# Redesigning a nanobody against a bS18 acetyltransferase

The target was [ribosomal protein bS18]-alanine N-acetyltransferase from Desulfobacter sp.

Target sequence, possibly a single domain: MSNDNARNYAVRHHSPAKSKDIIGYICYRVFSDKMHILKVAVALEWRGKGIASWLINACLKRTVKIGVGAAFLEVRCSSISAVKLYLKLGFDIVEKRKNYYLNPKEDASVMTRTLKEES

Starting nanobody, numbered sequentially along the chain: DVQLVESGGGLVNPGGSLRLSCAASGRTISTSSMGWFRQAPGKEREFVVAINAGGLYIDAVSLEGRFTISRDNAKNTVYLQINSLRPEDTAVYYCASRVSRDPLGPVDEFNADYWGQGTLVTVSS

Predicted complex (target, then binder):
Amino acid sequence: MSNDNARNYAVRHHSPAKSKDIIGYICYRVFSDKMHILKVAVALEWRGKGIASWLINACLKRTVKIGVGAAFLEVRCSSISAVKLYLKLGFDIVEKRKNYYLNPKEDASVMTRTLKEES
Amino acid sequence: DVQLVESGGGLVNPGGSLRLSCAASGRTISTSSMGWFRQAPGKEREFVVAINAGGLYIDAVSLEGRFTISRDNAKNTVYLQINSLRPEDTAVYYCASRVSRDPLGPVDEFNADYWGQGTLVTVSS
Repeated sequence: MSNDNARNYAVRHHSPAKSKDIIGYICYRVFSDKMHILKVAVALEWRGKGIASWLINACLKRTVKIGVGAAFLEVRCSSISAVKLYLKLGFDIVEKRKNYYLNPKEDASVMTRTLKEES
Repeated sequence: DVQLVESGGGLVNPGGSLRLSCAASGRTISTSSMGWFRQAPGKEREFVVAINAGGLYIDAVSLEGRFTISRDNAKNTVYLQINSLRPEDTAVYYCASRVSRDPLGPVDEFNADYWGQGTLVTVSS
């Protein structure tokens, strides 16, 4: 396991009662000129405010700067809102992986986006 | 036109604390997303902490909560409080702002509209 390729960013809402609550999170890693998005989560009460889109876009832009040429992820086929988000962000569905997820069993959509710096 | 001027950098011992200031002119900061970034020699500019116009507070998990942004609307100034300073915090610290009407999250290094010139923080033993 290569931990030196992992990256984690958190979004918090600072309130008088709780100064460290995480309301959004992205985890990804970079290897072999590819970015693998491992997890994106936003707390239910904070969804619909553009947090996930902002986190994903910021990370995509950063990885392009270091020469990464593609990003990919897996998502449950039934996760319609997540699939729509990734489509809006320029990912395409390129593969289905049968029974990739368990509990419950479900196929994954594999989604990719080509990343390039145009001069 | 918006100008951002950082100050408060300097030489500091490990374990110490420092407060950086970013004075803004040309636009009120209360309607902007404001953030702090840093760049160590030979490294990419990295996100430290930000607060958006809607009040969301975001930081990098790797910085362990040692960096806190605050703002003073009367002085049109944002601050970065840095606690428990370590040698690896040595960097040029930049203030940035984003003037935006959309509901997107806090300023980042790709969506910032304005940048300051930077202030150097050196942590020595």

Every structure and outcome here reflects how a prediction model saw the interface, and none was measured in a laboratory.

## 1. D108->Y

The starting design served as the reference. Its CDR3 residue D108, which lay against the target's W54, was changed to tyrosine. The variant came out behind in the prediction and was dropped. It had no reliable pose to inspect, but a bulky ring may have fitted poorly where a short acidic side chain had been.

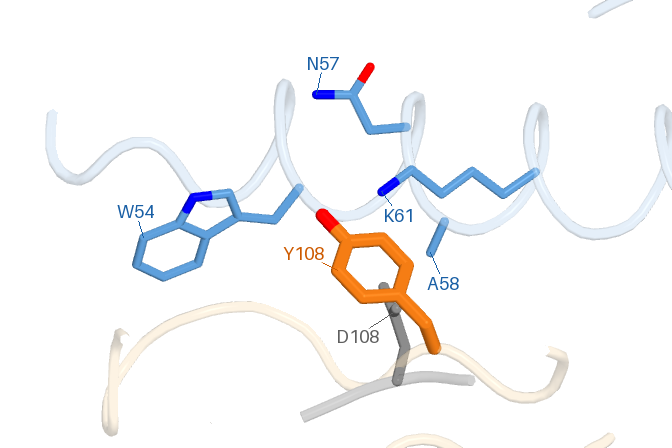
D108->Y, with the old side chain in gray, the new one in orange, and target residues W54, N57, A58 and K61 in blue. In every panel, a dashed line is a polar contact in that particular model; the text goes by what most predictions agree on, which may be fewer bonds.

## 2. I58->F

In CDR2, I58 touched the target's strand residues A10 and V11 and its helix residue W54. With phenylalanine there, the nanobody was predicted to bind more weakly than the reference. Its placement was uncertain. Since both side chains are hydrophobic, the likelier problem was fitting a large, rigid ring between strand and helix.

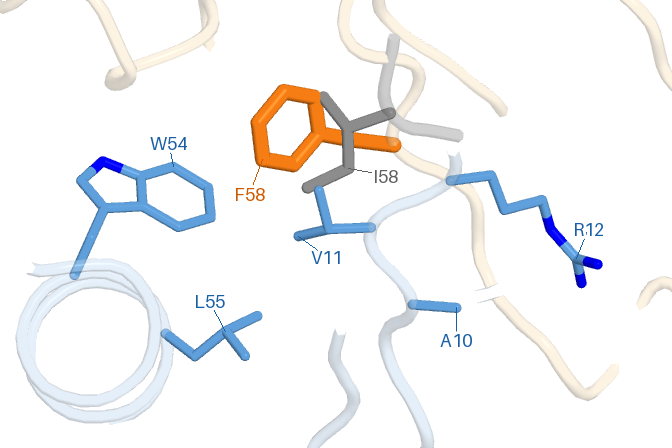
I58->F among target residues A10, V11, R12, W54 and L55.

## 3. F110->G

This change removed a CDR3 ring that rested on K61, R62 and K65 of the target helix. The variant came out about level with the reference and was not kept. Glycine only grazed K65, and the binder lost E109's salt bridge to R62 and L56's contact with target W46. Its P106 gained a contact with target A58, which may have partly compensated.

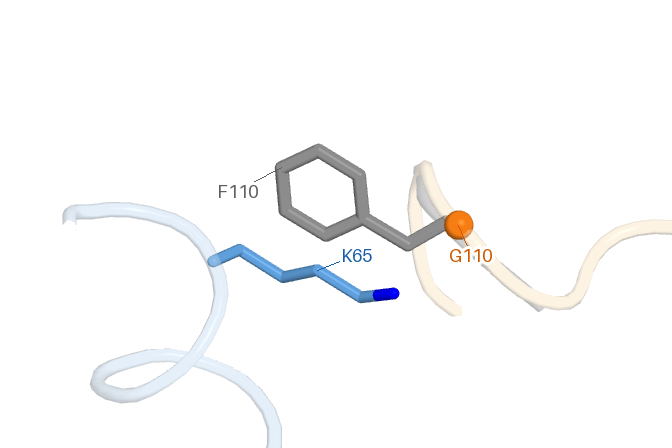
F110->G near target K65, with the old binder overlaid on the new pose.

## 4. L56->E

Glutamate replaced L56, a CDR2 residue nestled against the target's H13, I23 and W46. Predicted binding was weaker than for the reference, and no dependable pose emerged. A carboxylate is costly to strip of water, and this largely nonpolar patch probably offered little in return.

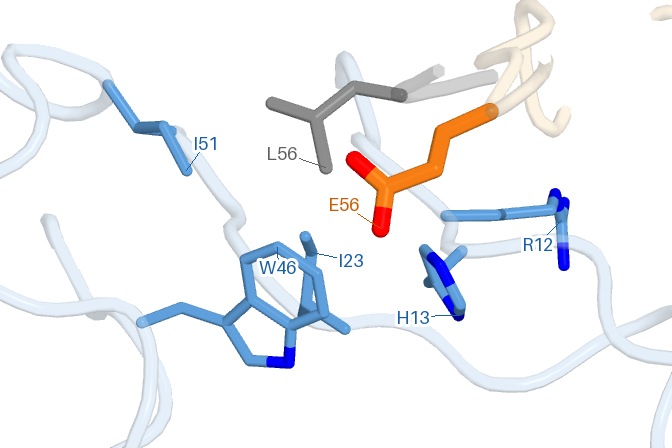
L56->E overlaid on the earlier design's pose, near target H13, I23, W46 and I51.

## 5. I58->L

The binder's I58, in contact with target A10, V11 and W54, became its isomer leucine. The prediction scarcely separated the two designs, so the reference stood. Leucine's contacts could not be assigned with confidence, though keeping the same volume and aliphatic character may explain why it was tolerated.

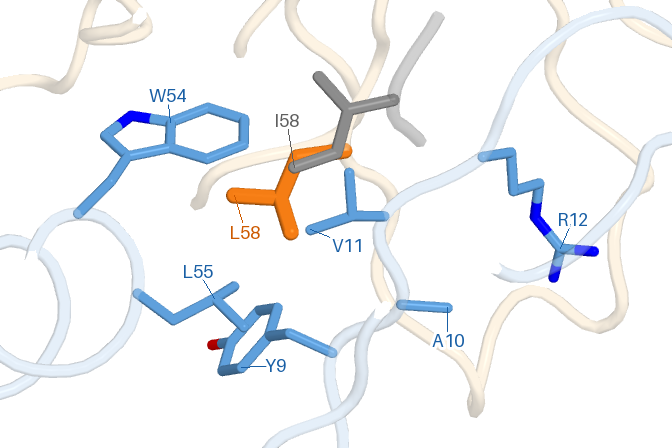
I58->L beside target residues A10, V11, W54 and L55.

## 6. Y57->M

Y57 in CDR2 formed a backbone-to-backbone hydrogen bond with target R12 and leaned on R12 and H14. Changing it to methionine put the variant behind the reference in the prediction. The pose was unresolved, but a flexible side chain may have been less able to hold this segment against the target's strand.

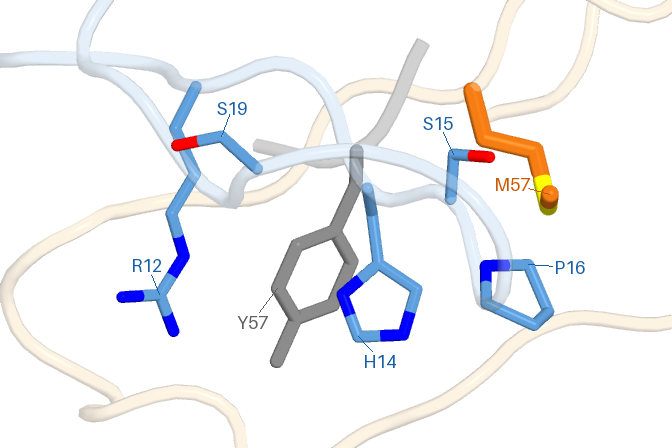
Y57->M with target residues R12, H14, S15, P16 and S19.

## 7. Y57->N

The same tyrosine, lying along target R12 and H14, was changed to the small, polar asparagine. This variant was predicted to bind more weakly, and Y57 stayed. No trustworthy pose was available. Asparagine is a poor strand former, which could matter at a position that paired with the target through its backbone.

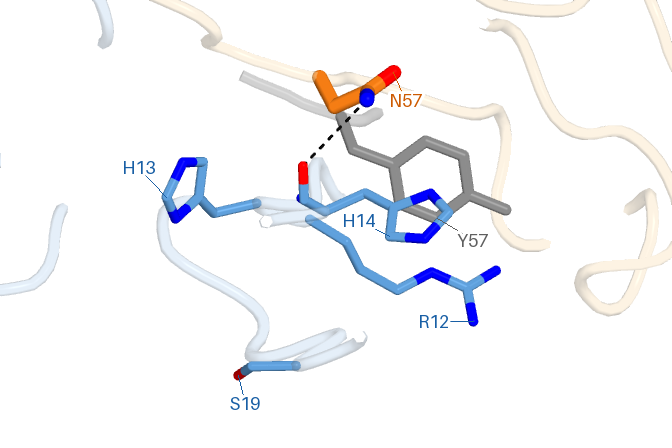
Y57->N with target residues R12, H13, H14 and S19.

## 8. P103->E

P103 in CDR3, which had no consistent contact with the target, became glutamate. Predicted binding was essentially unchanged, and the reference was retained. Glutamate found no lasting partner either, suggesting that this position lay outside the working interface.

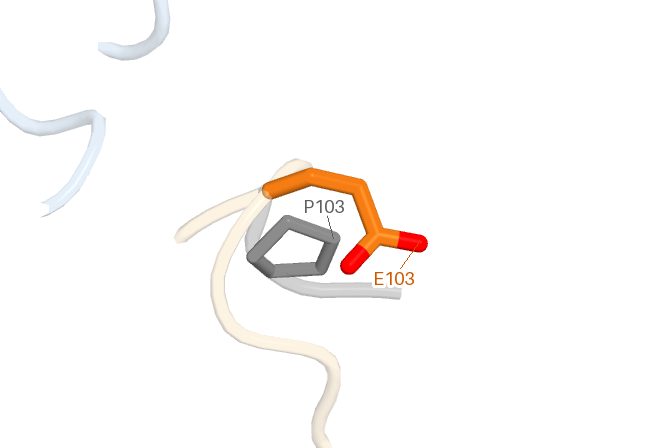
P103->E, with the old binder overlaid on the new pose and no target residue near enough to draw.

## 9. I58->E

This change put an acid in place of the binder's I58, next to target A10, V11 and W54. The prediction placed the variant behind the reference, without settling on a pose. A charge among these nonpolar groups would probably have lost its hydration without gaining a partner.

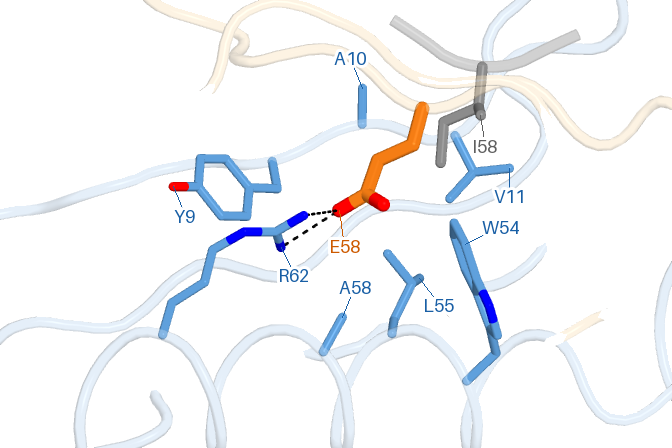
I58->E among target residues including A10, V11, W54 and R62.

## 10. Y57->T

Threonine replaced the binder's Y57, which touched target H14 and paired with the backbone of R12. The variant came out ahead in the prediction and became the reference.

T57 kept the backbone bond and the H14 contact, and added a hydrogen bond to H14. Elsewhere, binder P106 reached target A58, while binder L56 left target W46. Threonine, like tyrosine, favors strands more than methionine or asparagine does, so it plausibly preserved the pairing while bringing a hydroxyl close to the histidine.

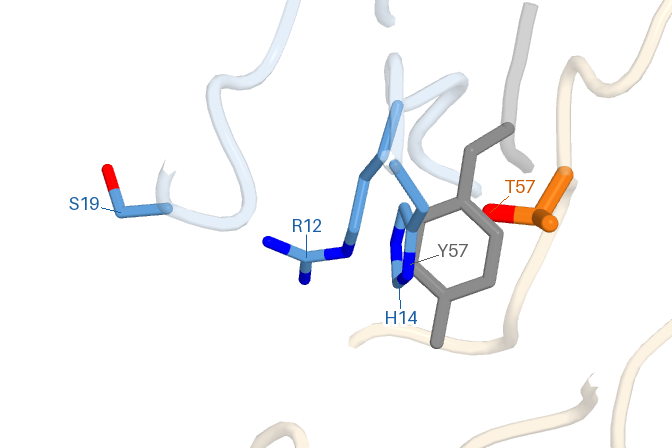
Y57->T with target residues R12, H14 and S19.

## 11. N52->H

N52 in CDR2, which only brushed target W54, was changed to histidine. The result was roughly a tie with the T57 reference in the prediction, and the change was not carried forward. H52 did settle against W54, but the added contact brought no evident benefit.

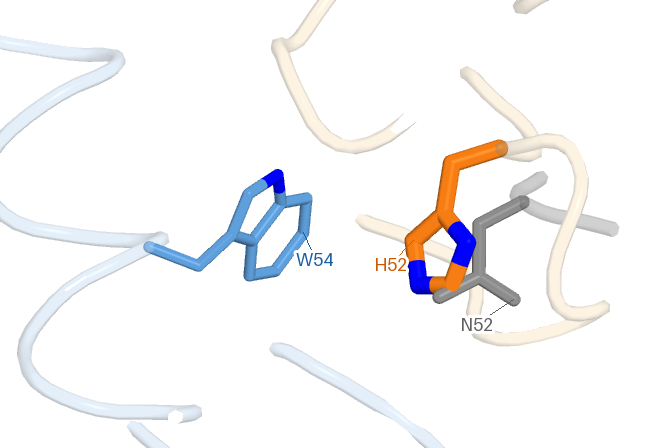
N52->H beside target W54.

## 12. L56->S

In the current reference, L56 touched the target's V11, H13, I23 and I51. With serine in its place, the nanobody was predicted to bind far more weakly. It could not be positioned reliably, but a small polar side chain would probably have left much of this hydrophobic patch uncovered.

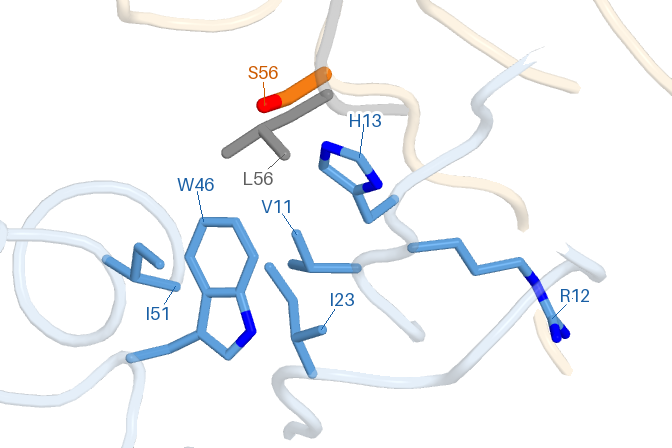
L56->S overlaid on the earlier design's pose, near target V11, H13, I23 and I51.

## 13. I58->K

Lysine replaced the binder's I58, which now lay against target Y9, W54 and L55. The variant fell far behind the reference in the prediction and had no credible pose. With both charges having fared poorly here, the likely cause was the burial of a charge, whatever its sign.

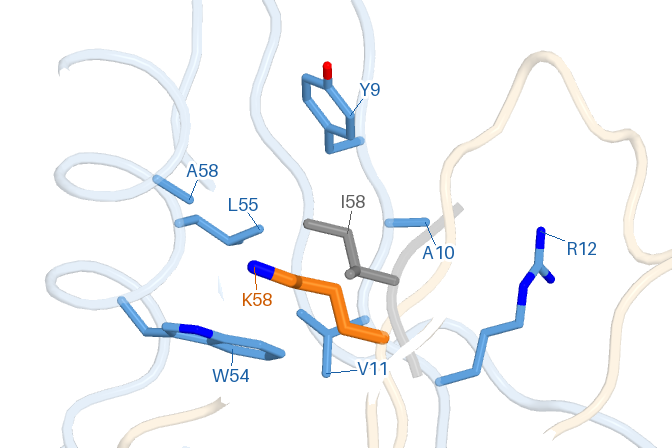
I58->K among target residues including Y9, V11, W54 and L55.

## 14. L56->Q

The binder's L56, on the patch formed by target V11, H13, I23 and I51, was changed to glutamine. Predicted binding was far weaker than for the reference, and the pose was uncertain. Glutamine is uncharged and close to leucine in size, so polarity seemed the best explanation for all three results at this position.

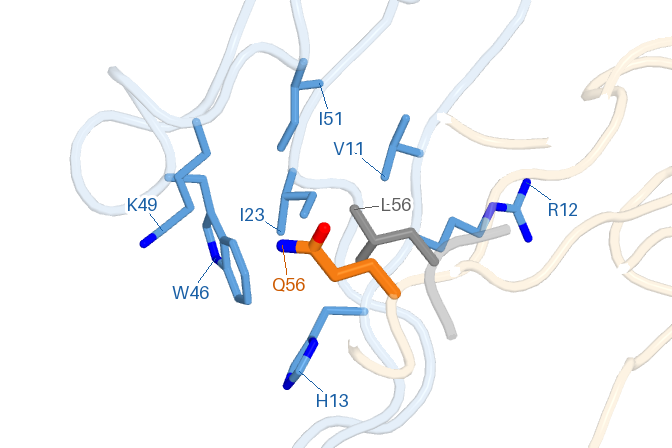
L56->Q near target residues V11, H13, I23, W46 and I51.

## 15. E109->T

E109 in CDR3 formed a salt bridge with target R62 and was changed to threonine. The variant finished about even in the prediction, so E109 remained.

T109 had no steady contact. The binder's F47 also lost target R62, and its L56 lost V11 and I51. New contacts along the target helix may have balanced these losses: binder D108 formed a salt bridge with K61, F110 touched A58, and N111 hydrogen-bonded to K65.

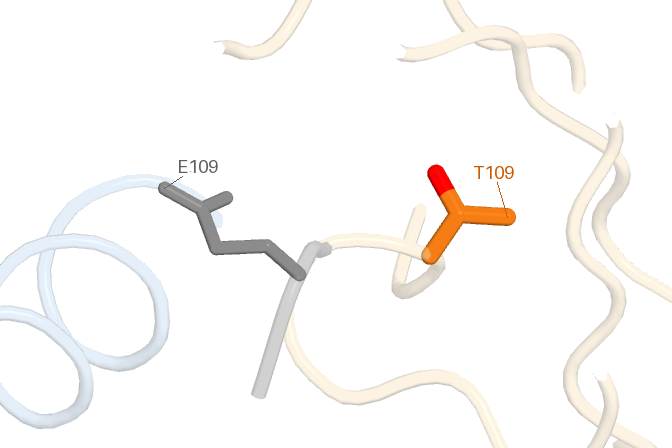
E109->T, with the old binder overlaid on the new pose and no target residue within drawing range.

## 16. P106->F

P106 in CDR3, which rested on the target helix at W54 and A58, became phenylalanine. The variant came out far ahead in the prediction and became the reference, carrying both T57 and F106.

F106 lay against target V11 and W54, with a backbone hydrogen bond to W54. The ring probably helped by spanning nonpolar surface between strand and helix, though contacts shifted elsewhere too. Binder I51 met target H14, binder G55 paired with the H14 backbone, and L56 traded target I51 for W46. The binder's I58 lost target L55, and its L104 lost a backbone hydrogen bond to W54.

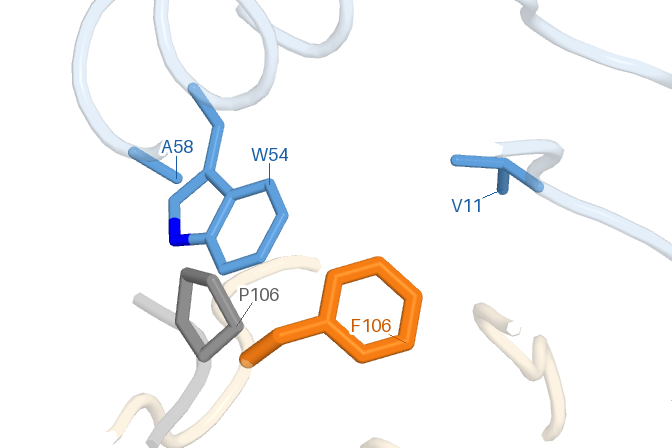
P106->F with target residues V11, W54 and A58.

## 17. I58->V

The binder's I58, now touching target Y9, V11 and W54, was shortened by one carbon to valine. This variant was predicted to bind more tightly than the reference and replaced it.

V58 sat against target A10, V11 and W54. Binder T57 regained its hydrogen bond to H14, and binder D108 both touched and hydrogen-bonded to W54. The binder's I51 and G55 lost their H14 contacts, and its D59 no longer leaned on target R12, although their salt bridge was present. Valine is hydrophobic and favors strands, and its smaller size may have suited a site now shared with F106.

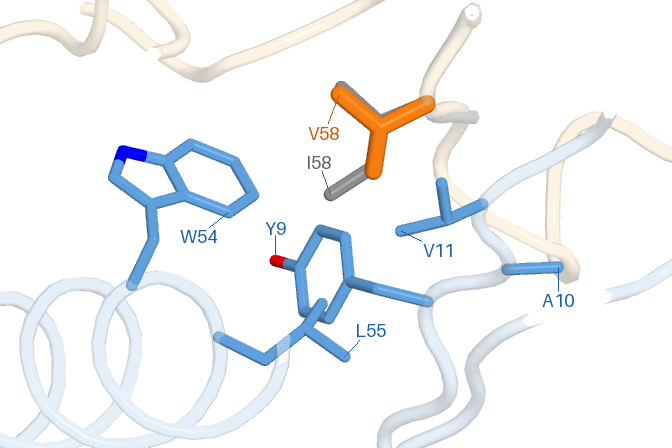
I58->V among target residues Y9, A10, V11, W54 and L55.

## The final design and what the target wants

The best design overall was Y57->T/I58->V/P106->F. It came out far ahead of the starting nanobody in the prediction, with a confidently modelled interface.

Final sequence: DVQLVESGGGLVNPGGSLRLSCAASGRTISTSSMGWFRQAPGKEREFVVAINAGGLTVDAVSLEGRFTISRDNAKNTVYLQINSLRPEDTAVYYCASRVSRDPLGFVDEFNADYWGQGTLVTVSS

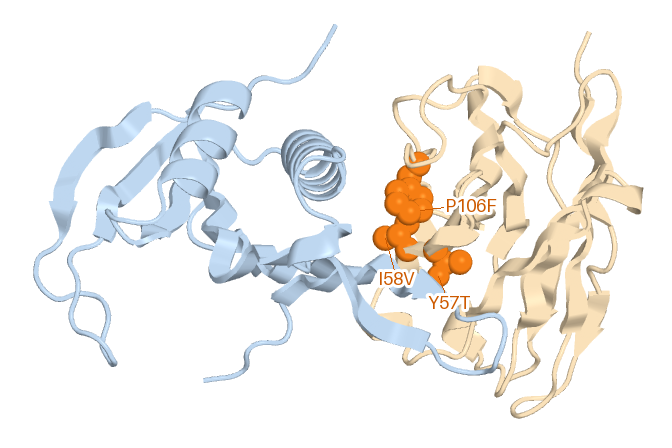
The final complex, with the target in pale blue, the binder in pale orange, and side chains that differ from the start as orange spheres.

The predictions favored a binder that paired with the target's strand through its backbone: T57 with target R12, D59 with A10, and V61 with N8. Position 57 did best as threonine, a strand former able to hydrogen-bond to target H14.

They also favored hydrophobic side chains around the target's V11, W46 and W54. This meant leucine at binder position 56, a compact aliphatic residue at 58, preferably valine alongside F106, and the phenylalanine ring at 106, which gave the largest predicted gain. The binder's E109 and F110 covered the basic stretch of the target helix, but each could be replaced singly at little predicted cost. The changes tried at 52 and 103 made little difference.

The choices to avoid, according to the predictions, were polar or charged residues at 56, methionine or asparagine at 57, a charge or a bulky ring at 58, and tyrosine at 108.